Scientist: The target is the DUF551 domain-containing protein.
Target sequence: MNVRKEFEKWYQVQDGAPDVKELRDIFKLDEYGEYYFLGTRLGWRAWQAAWQASQPKWIKCSEQMPEEFGRYWCYVEEQNSLGKSNYQWNCSWNGDVWSDKALTGRVTHWMPLPNPPEGDE
Starting binder: QSGRYPAEFVRRFLRALLAELRKYPPELFEPEVRLLQEAANRPDASEGARAIRQFRLSLLERGIQ

Here is the predicted structure of the unmutated complex.
């Protein structure tokens, strides 16, 4: 996913004039690699902030469990003879417990699975 | 349609953008405003492109009030 390309596509809305030089110039960069026009620079900052706010975040199992059965991306802590370790896994939630057969530890955090890759829609 | 992005995402983006725009003197946006005005006024611009550019101009004007 190229978040900058998505910003520029949405911000420009390229439906009418691909050869308009002034339109392409709205995304030109200064000598430091920042957008030259202040409005575009602030738009990019706002886009990134909105994008970060829309990303899934780890949910502590101590605070909330999934409401629906299904699979979730999980952070798993395990204890073995070498000490604590952790891993991430696509785990099954049956509505009551994490029921994944391959699970070797305690799920401490979870999140919804990410959306499918772009480009097929 | 503009349905590529959820309405909540678009609202968050626009709210954040307006908040940032209001922090700056209006003259700092003049070159960009001029560029957008010229693009919106081109005779070969589609009706949709023209409307969206006018929308962005209105955001800049509202943010720099």
């Amino acid at each position: 996913m190229n978040v900058r390309k998505e910003f520029e596509k949405w911000y420009q809305v390229q439906d009418g004039a691909p050869d308009v030089k002034e339109l392409r110039d709205i995304f030109k960069l200064d000598e430091y690699g920042e957008y030259y026009f202040l409005g575009t620079r602030l738009g990019w900052r706002a886009w990134q902030a909105a994008w970060q706010a829309s990303q899934p975040k780890w949910i502590k199992c101590s605070e909330q469990m999934p409401e629906e059965f299904g699979r979730y991306w999980c952070y798993v802590e395990e204890q073995n003879s070498l000490g604590k370790s952790n891993y991430q896994w696509n785990c099954s939630w049956n509505g009551d417990v994490w029921s994944d057969k391959a699970l070797t530890g305690r799920v401490t955090h979870w999140m919804p699975l990410p959306n499918p890759p772009e480009g097929d829609e | 349609q503009s349905g590529r992005y959820p309405a909540e995402f678009v609202r968050r983006f626009l709210r954040a953008l307006l908040a940032e725009l209001r922090k700056y003197p209006p003259e700092l946006f003049e070159p960009e405003v001029r560029l957008l005005q010229e693009a919106a006024n081109r005779p070969d611009a589609s009706e949709g492109a023209r409307a969206i550019r006018q929308f962005r101009l209105s955001l800049l004007e509202r943010g720099i009030q």
Everything said here about structure or binding comes from computed predictions, not laboratory measurements. The first mutant carries Phe9→Asn, Leu17→Arg and Arg42→Phe. How does it fare?

Colleague: It is predicted to bind much more weakly, so the starting design remains the one to beat. Phe9 and Leu17 sit on the binder's first helix, Phe9 against the target's Trp47, Ala50 and Trp51, and Leu17 against its Leu42. Arg42, in a loop, touches the target's Val20. With all three changed, the model finds no placement it trusts. Swapping two greasy side chains for polar or charged ones probably costs nonpolar contact, though the mutations aren't separated.

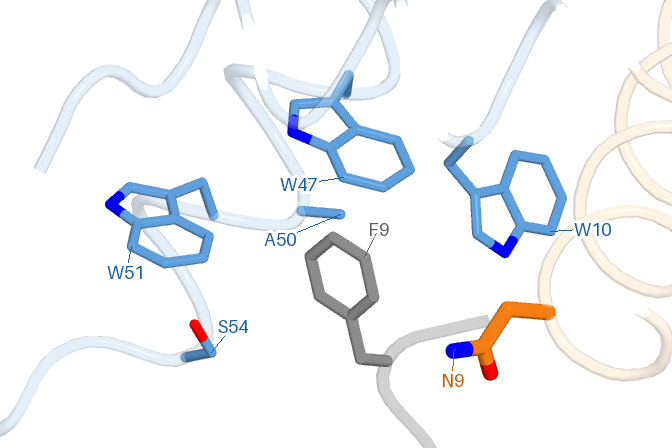
Phe9→Asn (orange) over the original Phe (gray), laid onto the earlier design's pose, near the target's Trp47, Ala50 and Trp51 (blue). Only one of the repeated predictions is pictured each time, with dashes for its possible hydrogen bonds; some don't hold up in repeat predictions, and the text doesn't count them.

Scientist: Next, from the same parent: Phe13→Ser, Phe29→Arg, Glu38→Lys and Ile52→Leu.

Colleague: This mutant is expected to be a weaker binder. Phe13, on helix 1, lies against the target's Trp10, Gly43, Ala46 and Trp47; Ser13 keeps only Trp10. On helix 2, Arg29 loses Phe29's contacts with the target's Leu38, Gly39 and Leu42. Position 38 touches nothing either way, while Leu52, on helix 3, trades Val13 for Trp10 and Tyr11. The binder also shifts. A likely reason for the drop is the lost aromatic bulk at 13 and 29, but the two changes come together.

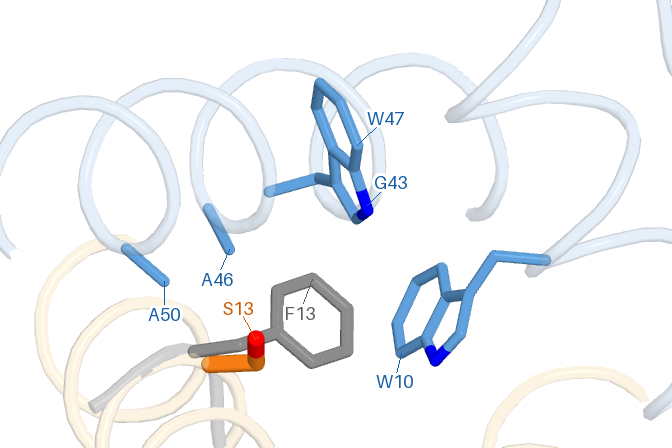
Phe13→Ser beside the target's Trp10, Gly43, Ala46 and Trp47.

Scientist: What about Phe9→Ser, Leu17→Tyr, Glu32→His and Arg56→Tyr?

Colleague: The modelled interaction gets much weaker, and the parent is kept. Glu32, on helix 2, hydrogen-bonds to the target's Tyr11 and Thr40 and to the backbone of Gly39 and Thr40. Arg56, on helix 3, bonds to the backbone of Tyr11 and Gln12. Phe9 and Leu17 supply nonpolar contacts. No trustworthy placement survives the four changes. Ser9 is small and polar where Phe9 meets two tryptophans, which may contribute; the other shares are unknown.

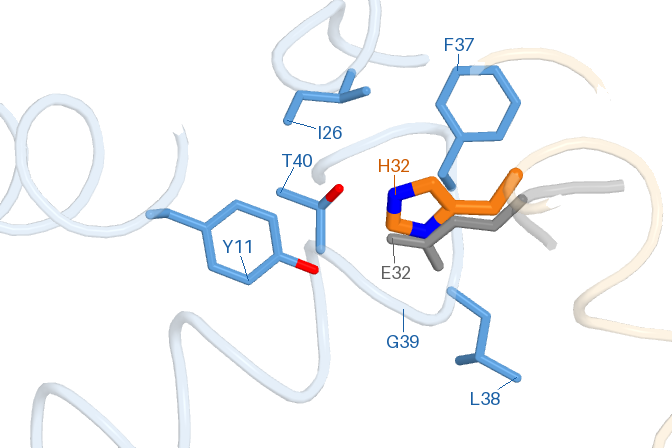
Glu32→His near the target's Tyr11, Phe37, Gly39 and Thr40.

Scientist: And Glu20→Asp, Glu32→Ile, Ile52→Val and Arg53→Tyr?

Colleague: Predicted affinity falls sharply. Before the change, Glu20 rests on the target's Leu42, Glu32 makes its hydrogen bonds, Ile52 meets Val13 and Arg53 meets Leu23. Afterwards the model can't place the binder with confidence. Ile32 can't hydrogen-bond through its side chain, so losing those bonds is one plausible cause. The result doesn't show how Val52 or Tyr53 would behave without the other changes.

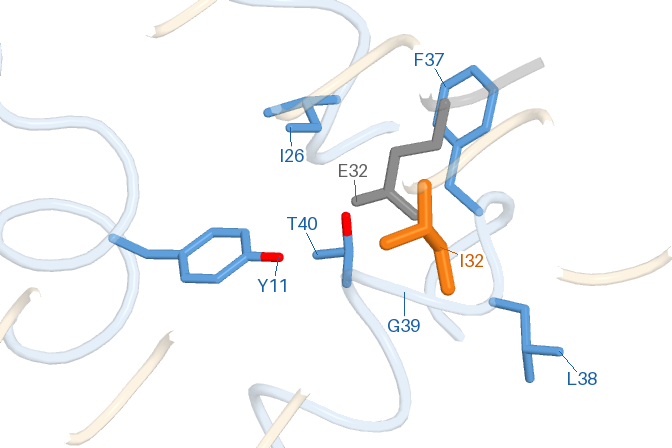
Glu32→Ile, laid onto the earlier design's pose, near the target's Tyr11, Phe37, Gly39 and Thr40.

Scientist: Now Val10→Phe, Phe13→Thr, Leu17→Val and Leu35→Thr.

Colleague: It underperforms badly in silico, leaving the best design so far in place. Val10 has only slight contact with the target's Trp10. Phe13 and Leu17 cover more of the surface from helix 1, and Leu35 reaches the target's Glu22, Ile26 and Phe37 from helix 2. None of these contacts can be followed, because the new pose is unreliable. Three of the four replacements are smaller than the originals, so lost nonpolar contact is a reasonable guess.

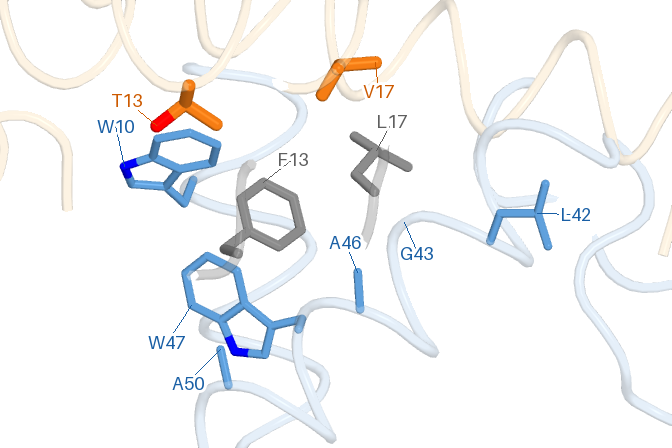
Phe13→Thr and Leu17→Val, laid onto the earlier design's pose, near the target's Trp10, Leu42, Ala46 and Trp47.

Scientist: The next mutant has Arg4→Gln, Tyr24→Val, Glu32→Phe and Leu36→Glu.

Colleague: Binding is predicted to weaken greatly. Arg4 sits close to the target's Lys9, a like-charge pairing that Gln4 would remove. Tyr24, in the loop after helix 1, covers the target's Leu38 and Leu42, while Leu36 covers Ile26. The computed complex is no longer dependable. Whatever relief comes at position 4 doesn't rescue the set; putting a charge where Leu36 meets Ile26 may hurt, as may losing Glu32's hydrogen bonds.

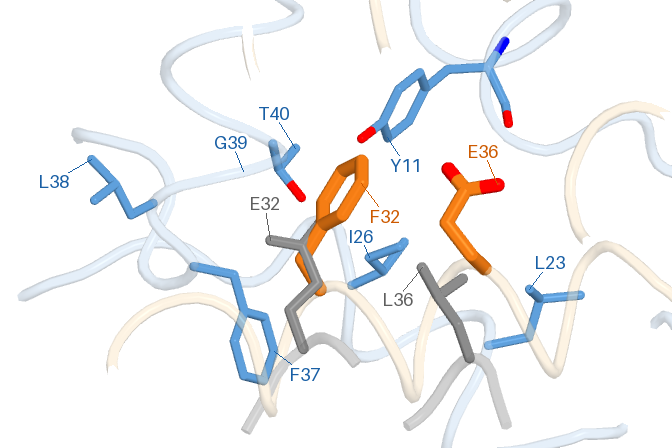
Glu32→Phe and Leu36→Glu, laid onto the earlier design's pose, near the target's Tyr11, Ile26, Phe37 and Thr40.

Scientist: Try Tyr5→Arg, Phe13→Lys and Ile52→Ala.

Colleague: This one is expected to be a far weaker binder, and it isn't carried forward. Tyr5, in the N-terminal loop, hydrogen-bonds to the target's Glu6 and lies against Trp10 and Trp47. Phe13 shares both tryptophans, and Ile52 touches Val13. The model offers no firm arrangement for the replacements. Lys13 puts a charge in a largely nonpolar spot, a probable handicap, though the other two changes may matter too.

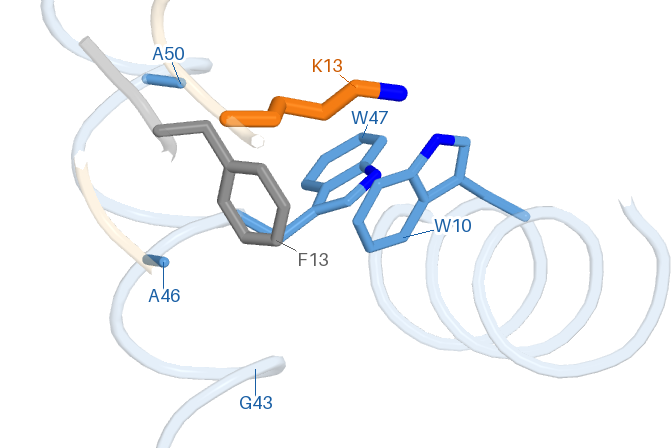
Phe13→Lys near the target's Trp10, Gly43, Ala46 and Trp47.

Scientist: How about Leu28→Ala, Leu35→His and Gly63→Arg?

Colleague: The modelled interaction stays about as strong, so the parent is kept. Ala28 has little left of Leu28's contact with the target's Leu38. His35 gives up Glu22 and Ile26, keeps Phe37 and gains Asp25. Position 63 touches nothing before or after. Elsewhere, Glu32 loses its bonds to Thr40 and Ile52 loses Val13. Those losses alone would suggest a drop, so the contacts don't explain the level result.

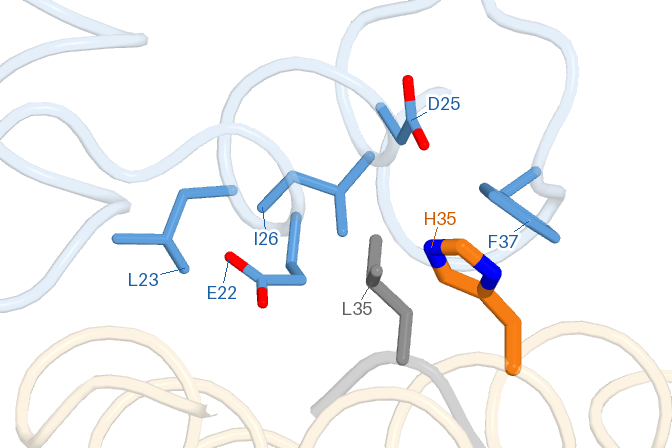
Leu35→His near the target's Glu22, Asp25, Ile26 and Phe37.

Scientist: From the same parent, Gln37→Ala, Arg53→Tyr and Glu61→Arg?

Colleague: It outperforms its parent in silico and becomes the best design so far. Arg53 touches the target's Leu23; Tyr53 keeps that contact and adds Val13 and Pro18. Positions 37 and 61 have no steady target contact in either version. Leu35 also gains Leu23, and both Arg42 and Asp44 gain Pro18. Tyr53's aromatic surface is a plausible source of the gain, but no mutant isolates it, and the same mutation appears in an earlier set that fares much worse.

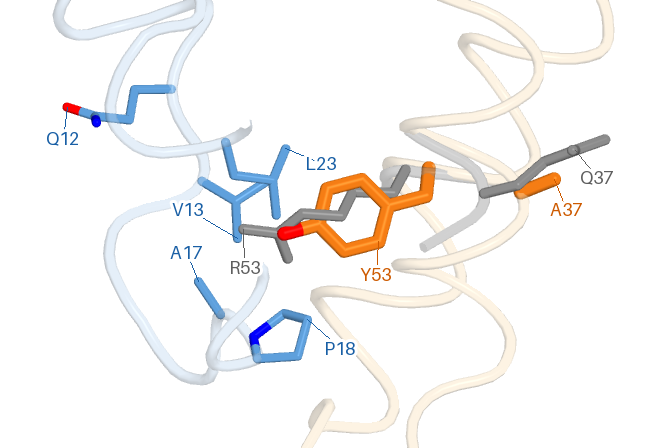
Arg53→Tyr and Gln37→Ala, with the target's Val13, Pro18 and Leu23.

Scientist: Building on that, Tyr5→His, Phe13→Leu, Arg42→Ile and Leu60→Tyr?

Colleague: Predicted affinity is essentially unchanged, and the best design so far stays. His5 keeps the hydrogen bond to the target's Glu6 and both tryptophans. Leu13 gives up Gly43 but gains Ala50. Ile42 loses Pro18 and Val20, whereas Tyr60, on helix 3, gains Val20, Glu22 and Leu23, with a hydrogen bond to Glu22. The pose moves, and Glu20 loses its salt bridge with the target's Arg45. Gains and losses may roughly cancel.

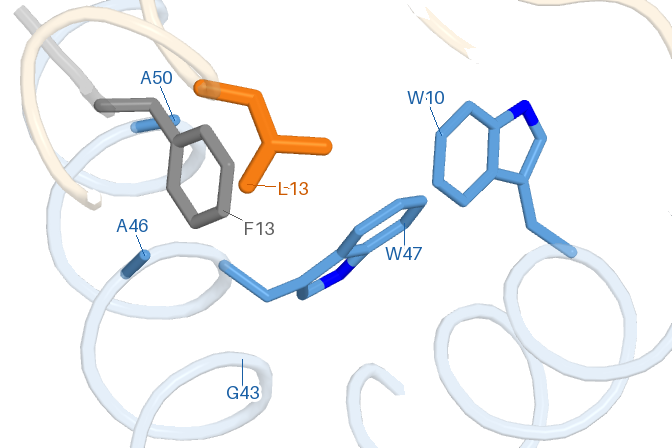
Phe13→Leu near the target's Trp10, Ala46, Trp47 and Ala50.

Scientist: What of Gln1→Arg, Arg12→Lys, Glu32→Asp and Arg56→Tyr?

Colleague: It is predicted to weaken binding. Lys12 keeps Arg12's hydrogen bond to the backbone of the target's Ala53. Asp32, however, retains only Phe37 and the backbone of Gly39, losing Tyr11 and Thr40. Tyr56 gives up Arg56's bond to the backbone of Tyr11 and most of the contact there. Gln1 had little to lose. Asp is shorter than Glu, which may explain the lost reach at 32, but the drop can't be assigned to one position.

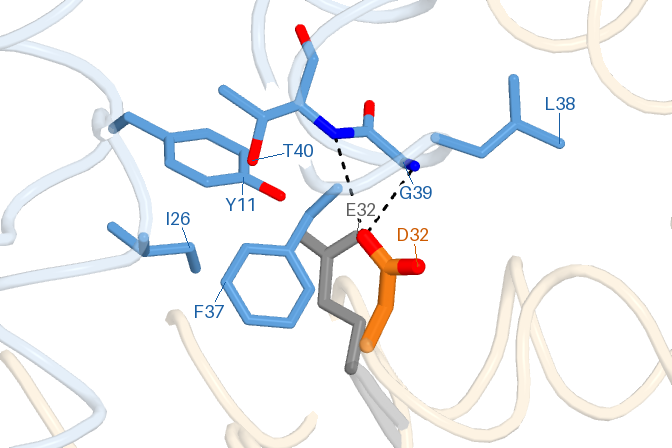
Glu32→Asp near the target's Tyr11, Phe37, Gly39 and Thr40.

Scientist: Then Pro26→Ala, Arg34→Leu, Ser46→Glu and Ile52→Val.

Colleague: The modelled interaction gets stronger, and this mutant becomes the best design so far. Positions 26 and 34 touch nothing before or after. Glu46 loses Ser46's contact with the target's Gly16, including a hydrogen bond between the two backbones. Val52 swaps Val13 for Trp10 and Tyr11. The whole binder shifts: Tyr5 gains Trp51, Phe9 gains Ser54 and Val10 gains Trp10, while Tyr24, Leu28 and Phe29 lose some contacts. The fuller helix 1 contact may help, but which mutation causes the shift is unknown.

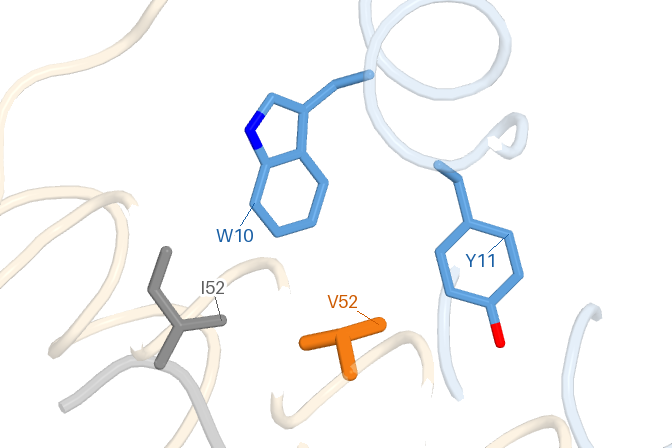
Ile52→Val, with the old binder laid onto the new pose, near the target's Trp10 and Tyr11.

Scientist: On this new parent, Phe9→His, Phe13→Leu and Ala16→Trp?

Colleague: It is expected to be a much weaker binder. Phe9 now touches the target's Trp47, Ala50, Trp51 and Ser54, and Phe13 spans Trp10 to Trp47. Ala16, on the same helix, meets Ala46. The model loses confidence in the pose once all three change. Leu13 sits in an earlier mutant that holds level, so it needn't be the culprit; Trp16 may simply be too large beside Ala46.

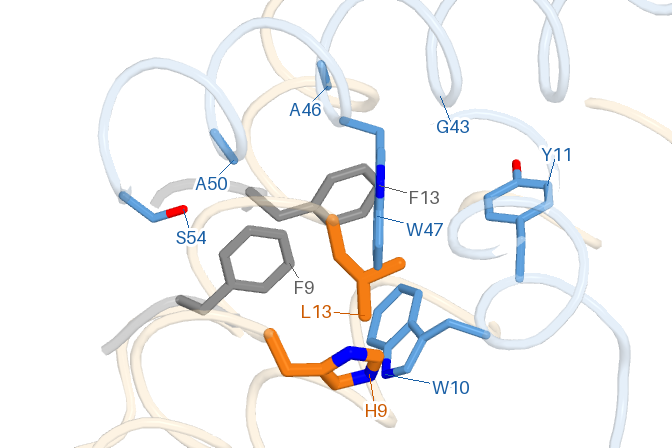
Phe13→Leu and Phe9→His, laid onto the earlier design's pose, near the target's Trp10, Ala46, Trp47 and Ala50.

Scientist: And Ala16→Asp, Leu17→Asn and Ala49→His?

Colleague: Predicted affinity drops a long way, so nothing is carried forward. Ala16 touches the target's Ala46, Leu17 covers Leu42 and Ala46, and Ala49, on helix 3, meets Trp10. No reliable complex emerges from the trio. Asp16 and Asn17 bring charge and polarity to a nonpolar patch, a likely penalty, but His49 can't be ruled out.

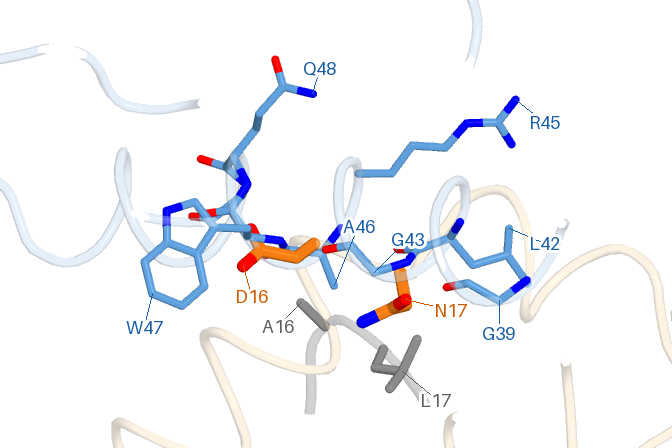
Leu17→Asn and Ala16→Asp, laid onto the earlier design's pose, near the target's Leu42, Ala46 and Trp47.

Scientist: Consider Phe9→Gly, Leu21→Phe, Tyr24→Asn and Tyr53→Lys.

Colleague: In silico it underperforms by a wide margin. Tyr53 now contacts the target's Ala17, Pro18 and Leu23 and hydrogen-bonds to Pro18's backbone. Tyr24 meets Leu42, and Leu21 only grazes it. After the changes, the predicted placement is too uncertain to read. Gly9 has no side chain to cover the tryptophans, which probably matters, alongside the aromatic groups lost at 24 and 53.

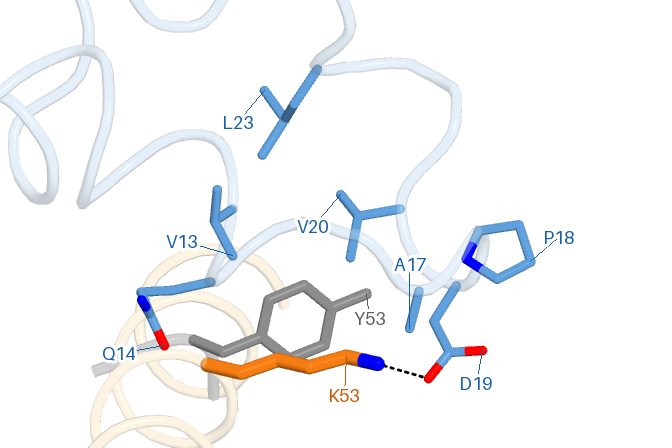
Tyr53→Lys near the target's Ala17, Pro18 and Leu23.

Scientist: A milder-looking set: Leu21→Ile, Tyr24→Phe and Ala49→Gly.

Colleague: It is still predicted to weaken binding, though the pose remains readable. Ile21 grazes the target's Leu42 just as Leu21 does. Phe24 keeps Leu42 and even gains Leu38. Gly49 loses Trp10 and has only faint contact with Gln14 and Asp15, and Phe13 loses Tyr11. Several other contacts are gained, so the tally doesn't clearly explain the decline; the missing methyl at 49 is one possible factor.

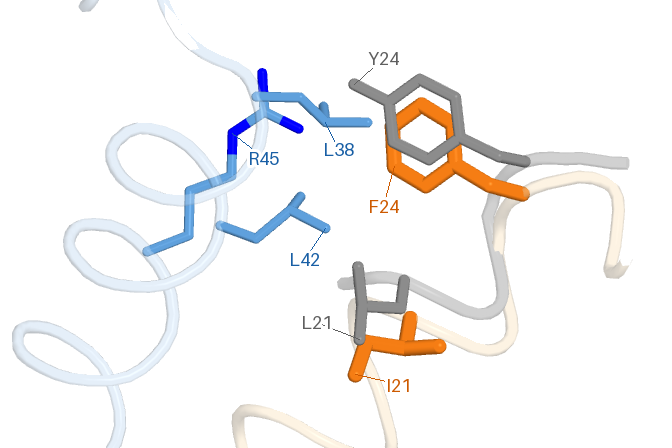
Tyr24→Phe and Leu21→Ile, with the old binder laid onto the new pose, near the target's Leu38, Leu42 and Arg45.

Scientist: Does Tyr5→Phe with Arg12→Glu and Tyr53→Arg do any better?

Colleague: No, the modelled interaction gets weaker, and the parent stays. Phe5 retains the target's Trp10 and Trp47 but loses Trp51 and the hydrogen bond to Glu6. Glu12 keeps Ala50 and loses Ala53. Arg53 exchanges Tyr53's contacts with Ala17, Pro18 and Leu23 for Gln14 alone. Phe5 lacks the hydroxyl needed for that hydrogen bond, a reasonable part of the explanation, but three changes share the result.

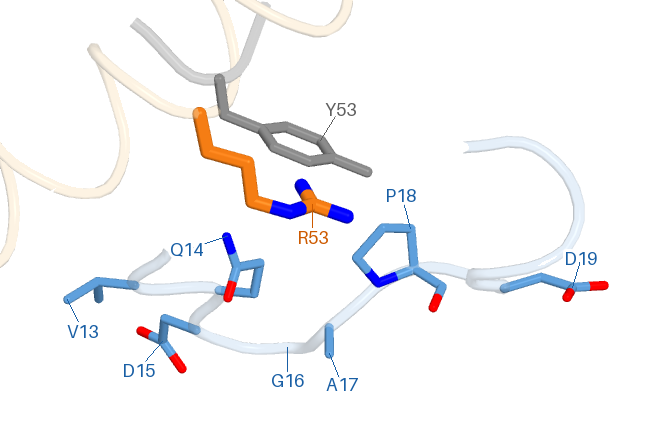
Tyr53→Arg near the target's Gln14, Ala17 and Pro18.

Scientist: Next come Ser2→Asp, Leu17→Ser, Glu20→Leu and Leu57→Tyr.

Colleague: This mutant is predicted to bind far more weakly. Glu20 forms a salt bridge with the target's Arg45 and touches Leu42; Leu17 covers Leu42 and Ala46. Ser2 and Leu57 have only marginal contact, with Lys9 and Leu23 respectively. The resulting pose can't be trusted. Leu20 has no charge to pair with Arg45, so losing the salt bridge is a sensible suspect, as is the small, polar Ser17.

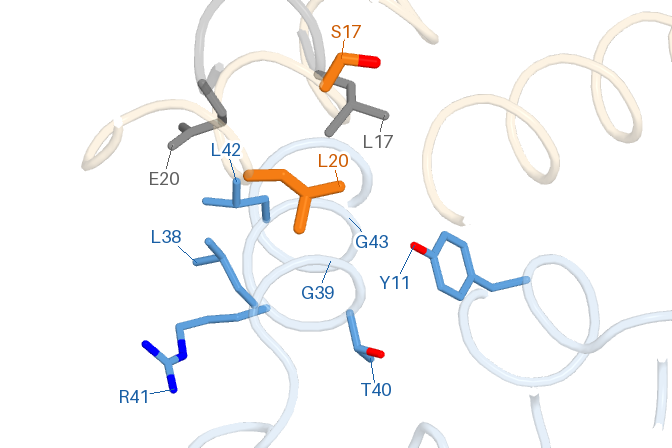
Glu20→Leu and Leu17→Ser, laid onto the earlier design's pose, near the target's Leu42 and Gly43.

Scientist: And Tyr5→Ile, Arg12→Ile and Leu17→Tyr?

Colleague: Binding is expected to be much weaker, even though the pose is readable. Tyr17 actually gains contacts, including hydrogen bonds to the target's Tyr11 and to Gly39's backbone. Ile5 loses Trp51 and the bond to Glu6, and Ile12 loses Ala53. The binder shifts, costing Phe9 its contact with Ser54 and Phe13 its contact with Tyr11. Tyr17 is bulkier than Leu17 and may help force that shift, but the contacts alone don't account for so large a fall.

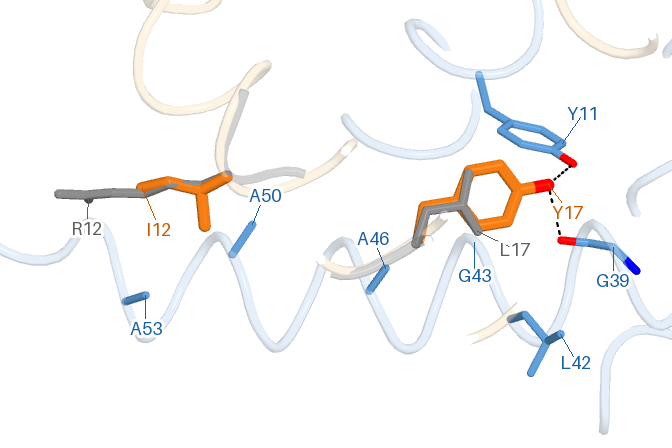
Leu17→Tyr and Arg12→Ile near the target's Tyr11, Gly39, Leu42, Ala46 and Ala50.

Scientist: Which design stands at the end?

Colleague: The one that adds Pro26→Ala, Arg34→Leu, Ser46→Glu and Ile52→Val to Gln37→Ala, Arg53→Tyr and Glu61→Arg. It is predicted to bind far more strongly than the starting design.
Final design: QSGRYPAEFVRRFLRALLAELRKYPAELFEPEVLLLAEAANRPDAEEGARAVYQFRLSLLRRGIQ

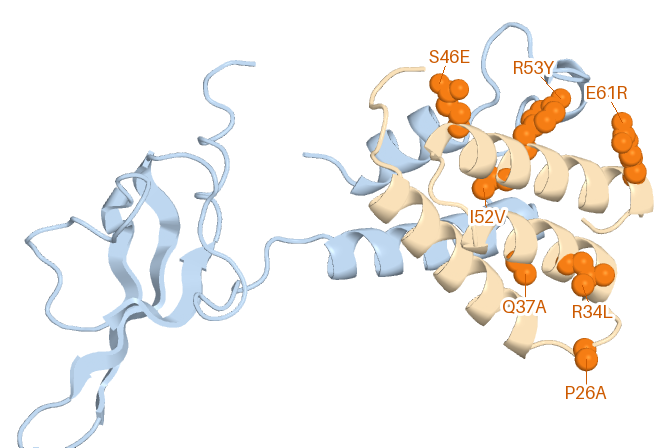
The whole final complex, with the target in pale blue, the binder in pale orange and the side chains that differ from the start as orange spheres.

Scientist: So what does this target want from a binder?

Colleague: The predictions favor a nonpolar helix 1 laid over the target's Trp10, Leu42, Ala46, Trp47, Ala50 and Trp51. Phe9 and Phe13 are central. Every set replacing Phe9 with a polar residue or Gly falls far behind. At 13, Ser, Thr and Lys all appear in weaker sets, while Leu appears in one that holds level and one that fails. Leu17 looks best left alone, since polar, charged, smaller and bulkier replacements all sit in much weaker sets. Ala16 and Ala49 seem to want to stay small, but Gly49 also comes with a loss.

Around that core, position 5 favors a ring that can also hydrogen-bond to the target's Glu6: Tyr does, and His holds level in its set. Glu20 suits the target's Arg45, and both Asp and Leu there accompany large losses. Arg12 and Arg56 are worth keeping, with the same caution about shared changes. On helix 3, Tyr53 and Val52 belong to the final design, yet both also occur together in a failed set, so their value depends on what surrounds them.

Glu32 is less certain. Its replacements never improve a design, but it isn't among the final design's listed contacts. The main things to avoid are charge or polarity against the tryptophan and alanine surface, and changing several core positions at once. Because the mutations arrive in groups, these are leanings to test one at a time, not settled rules.